Biochemist: Which surface does this antibody Fv cover on its target, a DUF6378 domain-containing protein?

The target: MKGNLSVESTLEERQKSYGCFEDVATVTEEIIKALKIGNYDNIPKPHKMAMYMIASKMARLVNGDFNSIDGWHDIGGYSKLIENLIGGENE

The starting binder: VH: QVQLQESGGDLVKPGGSLRLSCAASGFTFDDYYDNWVRQAPGKGLEWLSSIFDDGDYTNYADSVKGRFTISRDNAKNSLYLQMNSLRAEDTAVYYCARLEFDFGFPEMSEYWGQGTLVTVSS VL: QSALTQPPSASGSPGQSVTISCTGTSSDGEGFLMISWYQQHPGKAPKLMIYESSYRPSGVPDRFSGSKSGNTASLTVSGLQAEDEADYFCSSDALFIYYVFGGGTKLTVL

Folding the sequences together gives this model.
Amino acid sequence: MKGNLSVESTLEERQKSYGCFEDVATVTEEIIKALKIGNYDNIPKPHKMAMYMIASKMARLVNGDFNSIDGWHDIGGYSKLIENLIGGENE
Amino acid sequence: QVQLQESGGDLVKPGGSLRLSCAASGFTFDDYYDNWVRQAPGKGLEWLSSIFDDGDYTNYADSVKGRFTISRDNAKNSLYLQMNSLRAEDTAVYYCARLEFDFGFPEMSEYWGQGTLVTVSS
Amino acid sequence: QSALTQPPSASGSPGQSVTISCTGTSSDGEGFLMISWYQQHPGKAPKLMIYESSYRPSGVPDRFSGSKSGNTASLTVSGLQAEDEADYFCSSDALFIYYVFGGGTKLTVL
């Protein structure tokens, strides 16, 4: 339940909103589906979120400007956050 | 839809303790995490602490680490902030906020309570 | 560790566009991720307007848009309306591990 008004109104809003971004959502969902063939559902939530954000960034790159420096920089950023989290756990 | 309501704000003396509560009502299917955020009079927002829906992965801002403890009771659908060693600079309106997200769909929703005032004064 | 810098004020006339900036100091990317924008009317709780730099939650009008380039994020309000007069805060989120808020920008509708 996405927490909005009527079902009909919500579906119309989503179609309108996602018309421009439908390909990004589709690619992201398929990447996550592939990760779920592995152990994705059972890893810790920070790791799942980082993998989700990286998948979303890849989807944006392939459906838009694959030379986006910010897109590639963000992928590195999400990876670094998990690296730091693992390092902090060993302290 | 989720509704959040804070309670427990009060006037306390420096060095004292106070426990804030945040009651959640409504229904949630998505994953979520809860936050405490405060706003001193006339100032901006300051994040304090967060906790995931299963009670794992708590985090604290440096300004409150060691003095404040976030917790939740999922049976009561409630979030808590235990505040110890209170200082004058802890005077603020305290908000609870819930961020809901779906790992398989690019959509987020966020809900905020109305806030509860904590005043720390001699 | 990152600080977020916003201009203290911005203004525009009804129907115009206004852009509010949010600048971080991190060069590695990890301190300027998951940029969100919040609107706060006086006496009310903040409301999420933009998340992950450019996405709008359900119910937020499309005249609110966000972007990010390098260490600067921008919130643009087009078709400015009287009810848009509020404080606006950006935030940076490290995968829900910690948050930083900007100091806020007071938007005035002339």

Structural biologist: A mostly helical face. The heavy chain meets K45 through M49, while the light chain covers R60 and the helix from D70 to L85. Numbering is sequential along each chain. Every structure and outcome here is computed, with no affinity measurement behind it.

Biochemist: The first step pairs heavy-chain F105V with light-chain G29V. F105 grazes target E29 and Y52; G29 grazes H73 and G77. Does the variant hold on more tightly?

Structural biologist: The prediction is yes, so it becomes the template. V29 nestles against H73, G76, G77 and K80, and V105 makes a backbone hydrogen bond with Y52. Valine plausibly fills space over the target's glycines, though either edit could be responsible.

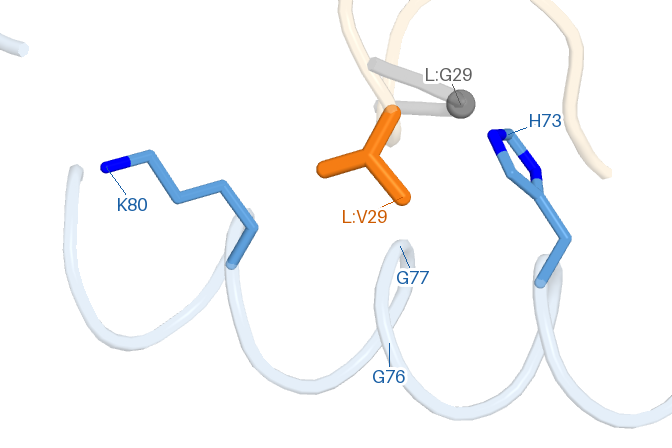
Light-chain G29V beside H73, G76, G77 and K80, with the old side chain gray, the new orange and target residues blue. The close-ups each come from a single predicted structure, whose polar contacts are dashed; the text goes by what most predictions agree on, which may be fewer bonds.

Biochemist: Next come light-chain Y55F, I97L and Y98S. Y55 contacts F21 and hydrogen-bonds to R60, I97 brushes L81, and Y98 has no lasting contact. Variant and template bind about equally: true or false?

Structural biologist: False; predicted binding improves, and all three carry forward. F55 loses the hydrogen bond but touches V24 alongside F21 and R60, suggesting this patch favors a nonpolar ring. Neither L97 nor S98 makes steady contact.

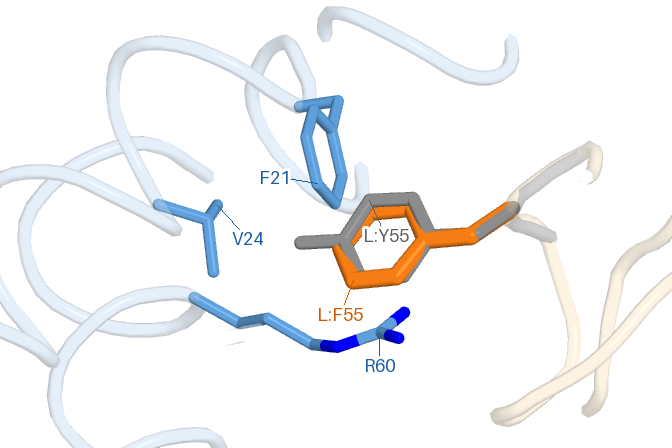
Light-chain Y55F with F21, V24 and R60.

Biochemist: Take heavy-chain G104T with light-chain L33F and F55W. G104 skims E29, I32 and K36; L33 lies against D74, G77, Y78 and L81; F55 covers its patch. Is the target bound less tightly?

Structural biologist: Yes, far less in the model, and the binder shifts. F33 loses L81, W55 loses V24, and T104 only grazes E29. The larger side chains may not fit.

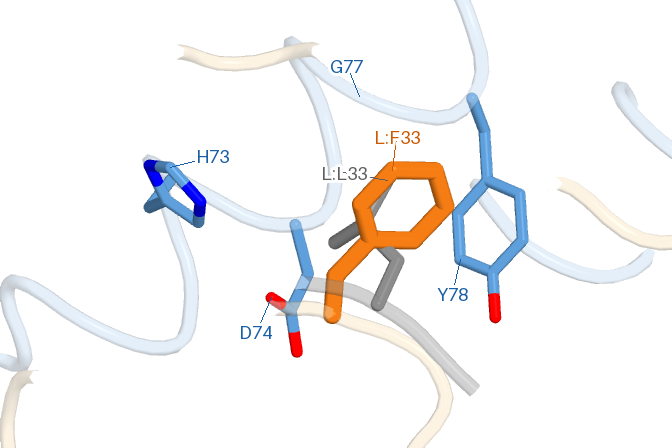
Light-chain L33F with H73, D74, G77 and Y78.

Biochemist: Should I worry about heavy-chain F103W with light-chain M34A and F55P? F103 touches Y40, K48 and M49, M34 touches M53, and F55 spans F21, V24 and R60.

Structural biologist: Yes, binding is predicted to worsen. W103 loses Y40, while A34 and P55 scarcely reach the target, so thinner packing is the likely cost.

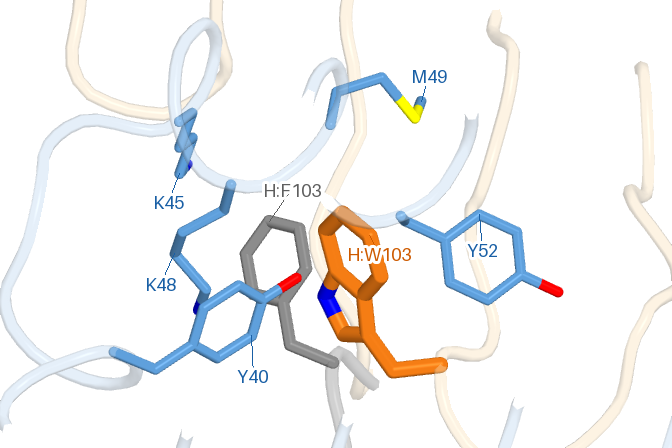
Heavy-chain F103W with Y40, K48, M49 and Y52.

Biochemist: Would heavy-chain Y33L and Y57S with light-chain F96G hurt? Y33 rests on M49 and Y57 on P46; F96 has no stable partner.

Structural biologist: Likely no real effect, and the template stays. L33 lets go and S57 only brushes P46, but heavy-chain F52 picks up P46, perhaps compensating.

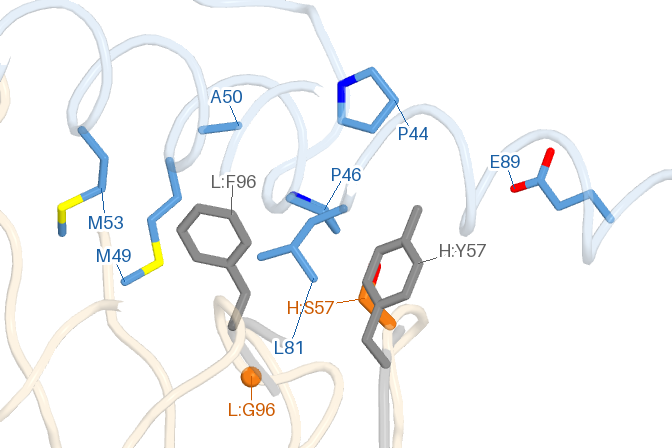
Heavy-chain Y57S and light-chain F96G near P44, P46, M49 and L81.

Biochemist: Consider heavy-chain D54S and G104F with light-chain L33V. D54 grazes K45, G104 skims E29, I32 and K36, and L33 sits on the D74–L81 stretch. A tighter hold?

Structural biologist: Seemingly not; the predicted grip is far looser. No reliable bound arrangement emerges, so contacts cannot explain why.

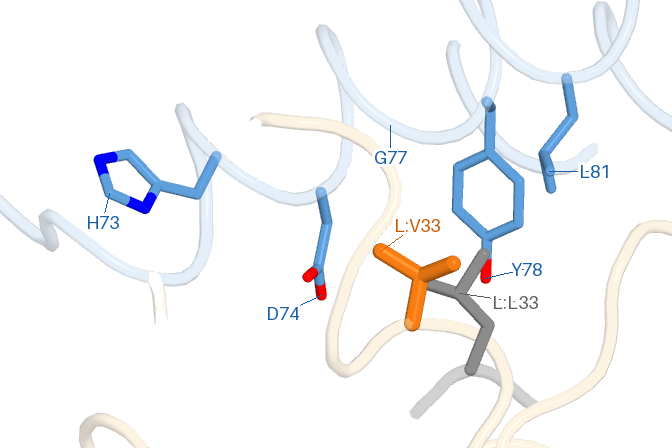
Light-chain L33V with D74, G77, Y78 and L81.

Biochemist: Now heavy-chain D31L and F103I with light-chain F55V. D31 forms a salt bridge with K45, and the phenylalanines cover the Y40 and F21 patches. About equal to the template, true or false?

Structural biologist: False; it is predicted to bind worse. The binder repositions, with L31 on M49, I103 on I32 and V55 keeping only F21. Smaller aliphatic side chains probably cannot replace the rings' broad contact.

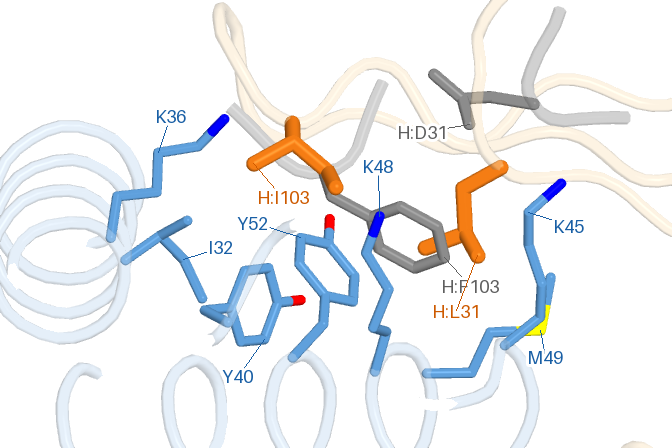
Heavy-chain F103I and D31L near I32, Y40, K45 and M49.

Biochemist: Is binding looser after heavy-chain Y33L and P106R with light-chain F55S? Y33 touches M49; P106 lies against A25, T28, E29 and Y52; F55 against F21, V24 and R60.

Structural biologist: Yes, as modelled. The binder moves, L33 loses contact and S55 merely grazes R60. R106 packs and hydrogen-bonds with Y52 but brings positive charge near R60, so repulsion may compound the lost packing.

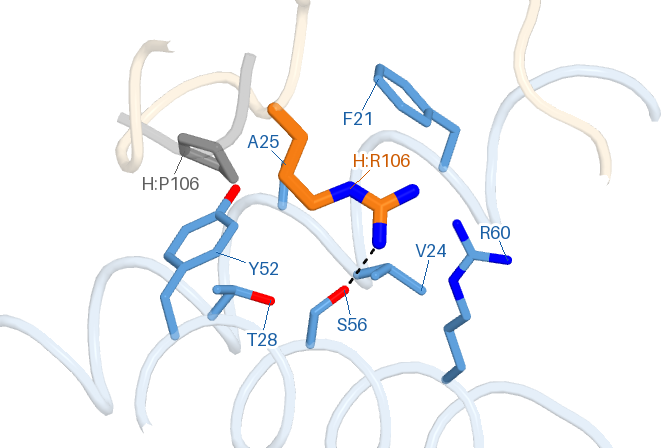
Heavy-chain P106R near A25, T28, Y52 and R60.

Biochemist: Should light-chain F55M and L95A concern me? F55 has those same partners, and L95 touches L81.

Structural biologist: Yes, expect weaker binding. M55 misses V24, A95 hardly reaches L81, and the binder shifts. Both seem to leave hydrophobic surface less covered.

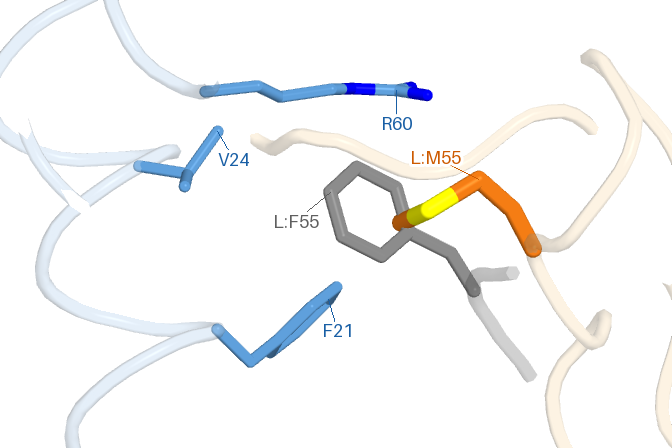
Light-chain F55M with F21, V24 and R60.

Biochemist: Would heavy-chain G104D with light-chain D93N and F96G hurt? G104 just reaches E29, I32 and K36; the others have no steady contacts.

Structural biologist: Probably no real effect, so the template stands. D104 forms a salt bridge with K36, while N93 and G96 stay clear. An exposed ion pair may barely repay the cost of shedding water.

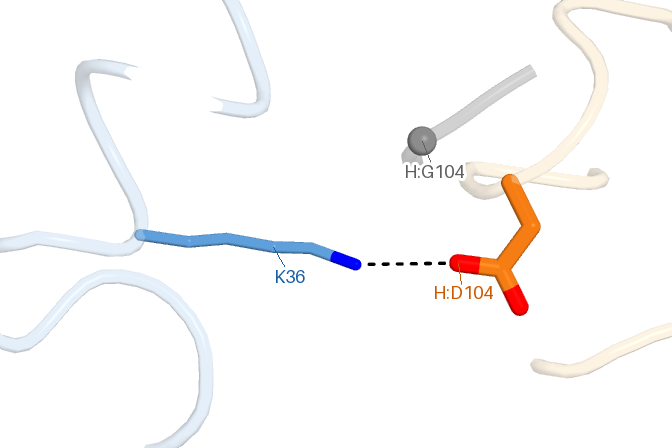
Heavy-chain G104D with K36.

Biochemist: Do heavy-chain D31Y and light-chain F96I tighten the hold? D31 pairs with K45, and F96 has no steady contact.

Structural biologist: No, the computed grip loosens greatly. Y31 rests against K45 without the charge pairing, I96 stays clear, and light-chain V29 loses K80. Those changes don't readily explain so large a drop.

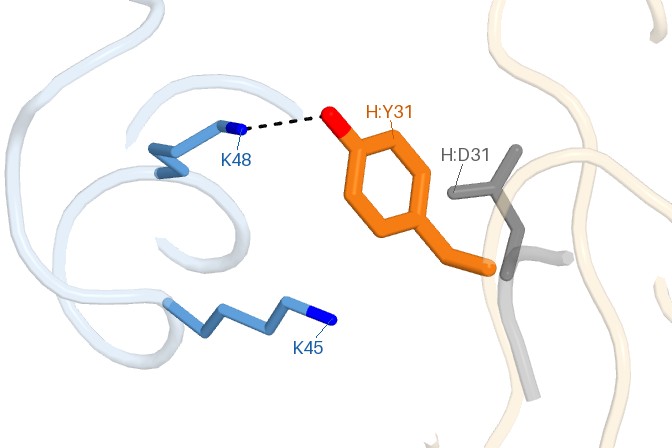
Heavy-chain D31Y with K45 and K48.

Biochemist: Next, light-chain V29N and E52Q. V29 covers H73, G76, G77 and K80. E52 touches M53, hydrogen-bonds to S56, and holds R60 by a salt bridge and a backbone hydrogen bond. Equal binding, true or false?

Structural biologist: False; the prediction is far worse, with the binder displaced. N29 only brushes H73, and Q52 loses the S56 bond and the salt bridge. Lost packing and lost polar contacts could both contribute.

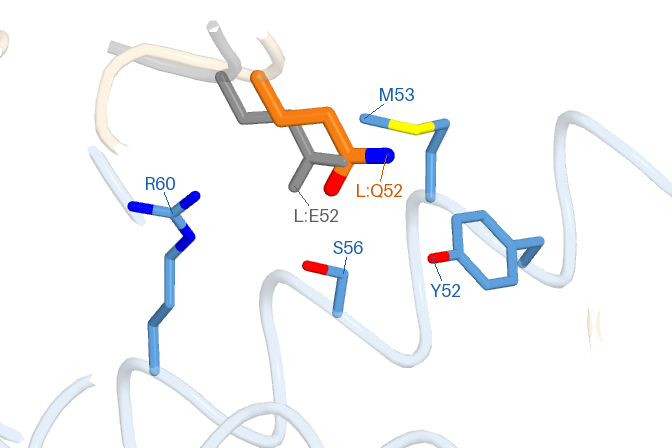
Light-chain E52Q with M53, S56 and R60.

Biochemist: Is the target held less tightly after heavy-chain Y33I and P106L with light-chain L33N? Y33 meets M49, P106 the A25 patch, and L33 the D74–L81 stretch.

Structural biologist: Yes, much less by prediction, and the binder shifts. I33 keeps M49, L106 loses E29, and N33 only grazes D74. Each light-chain L33 replacement accompanies a large drop, suggesting leucine fits closely, though none is isolated.

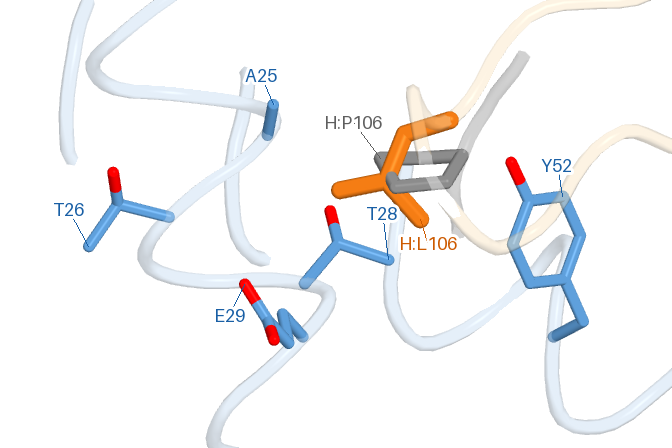
Heavy-chain P106L with A25, T28, E29 and Y52.

Biochemist: Should I worry about heavy-chain Y33L and F52W with light-chain Y99T? Y33 touches M49, F52 touches K45, and Y99 has no lasting contact.

Structural biologist: No, binding is predicted to improve, making this the template. W52 stays on K45, while L33 and T99 make no steady contact. Heavy-chain Y57 gains P44 and L85, and light-chain L95 gains I82, although light-chain E52 loses its R60 salt bridge. The benefit may come from better overall seating.

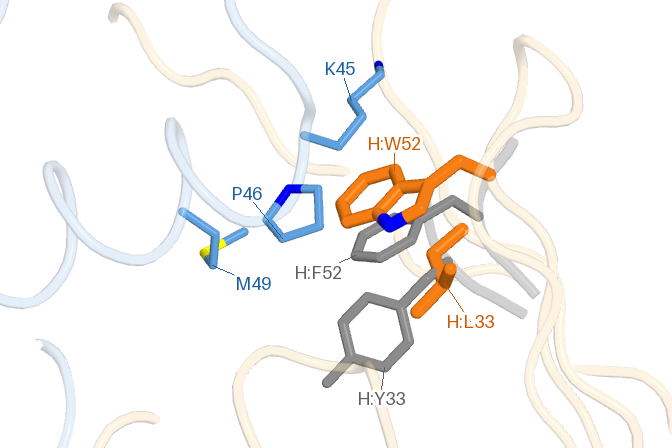
Heavy-chain F52W and Y33L with K45, P46 and M49.

Biochemist: Would heavy-chain D54N and P106M with light-chain L95F hurt? D54 brushes K45, P106 meets A25, E29 and Y52, and L95 nests among M49, A50, Y78, L81 and I82.

Structural biologist: Yes, they are predicted to hurt. The binder shifts: N54 still brushes K45, M106 lies on V24, A25 and T28, and F95 only skims L81. That pocket seems sized for leucine.

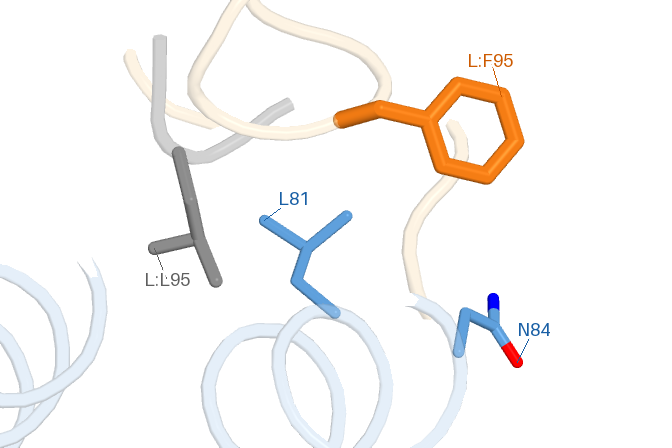
Light-chain L95F with L81 and N84.

Biochemist: Take heavy-chain D31Y and Y57F with light-chain F96Y. D31 pairs with K45, Y57 covers P44, P46 and L85, and F96 touches M49. A tighter hold?

Structural biologist: Seemingly not; the modelled grip stays similar. F57 loses L85 and Y96 keeps M49. Y31 touches K45 and hydrogen-bonds to K48, while heavy-chain D54 pairs with K45. That may compensate, so D31Y's effect appears to depend on context.

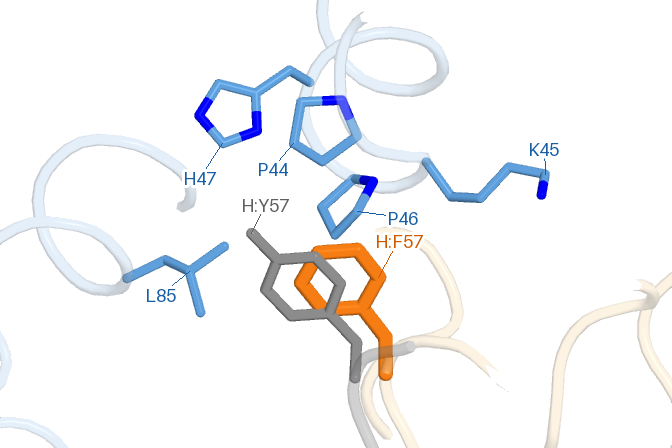
Heavy-chain Y57F with P44, P46 and L85.

Biochemist: Which design comes out best?

Structural biologist: The current template, with heavy-chain Y33L, F52W and F105V and light-chain G29V, Y55F, I97L, Y98S and Y99T. It is predicted to bind far better than the start, with a confidently modelled interface.

Its sequence: VH: QVQLQESGGDLVKPGGSLRLSCAASGFTFDDYLDNWVRQAPGKGLEWLSSIWDDGDYTNYADSVKGRFTISRDNAKNSLYLQMNSLRAEDTAVYYCARLEFDFGVPEMSEYWGQGTLVTVSS VL: QSALTQPPSASGSPGQSVTISCTGTSSDVEGFLMISWYQQHPGKAPKLMIYESSFRPSGVPDRFSGSKSGNTASLTVSGLQAEDEADYFCSSDALFLSTVFGGGTKLTVL

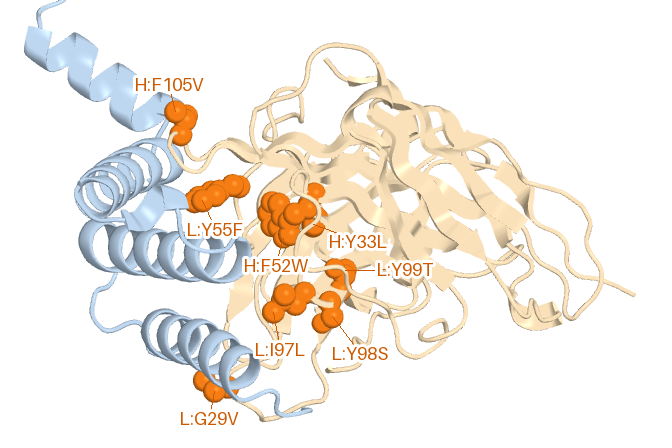
The final complex, target pale blue and binder pale orange, with changed side chains as orange spheres.

Biochemist: So what does this target want?

Structural biologist: With the caveat that edits come in groups, the predictions favor closely fitted nonpolar side chains. In the light chain, that means V29 over G77, L33 against Y78 and L81, L95 in the pocket between M49 and I82, and F55 on F21, V24 and R60. In the heavy chain, it means F103 against Y40 and M49, compact P106 by A25 and Y52, and an aromatic at 52 against K45.

Around that core they favor heavy-chain acidic residues near K45, and light-chain E52 by S56 and R60. Heavy-chain 33 and 57 look more forgiving. Avoid resizing the core side chains, putting polar residues at light-chain 29 or 33, or bringing positive charge near the target's R60.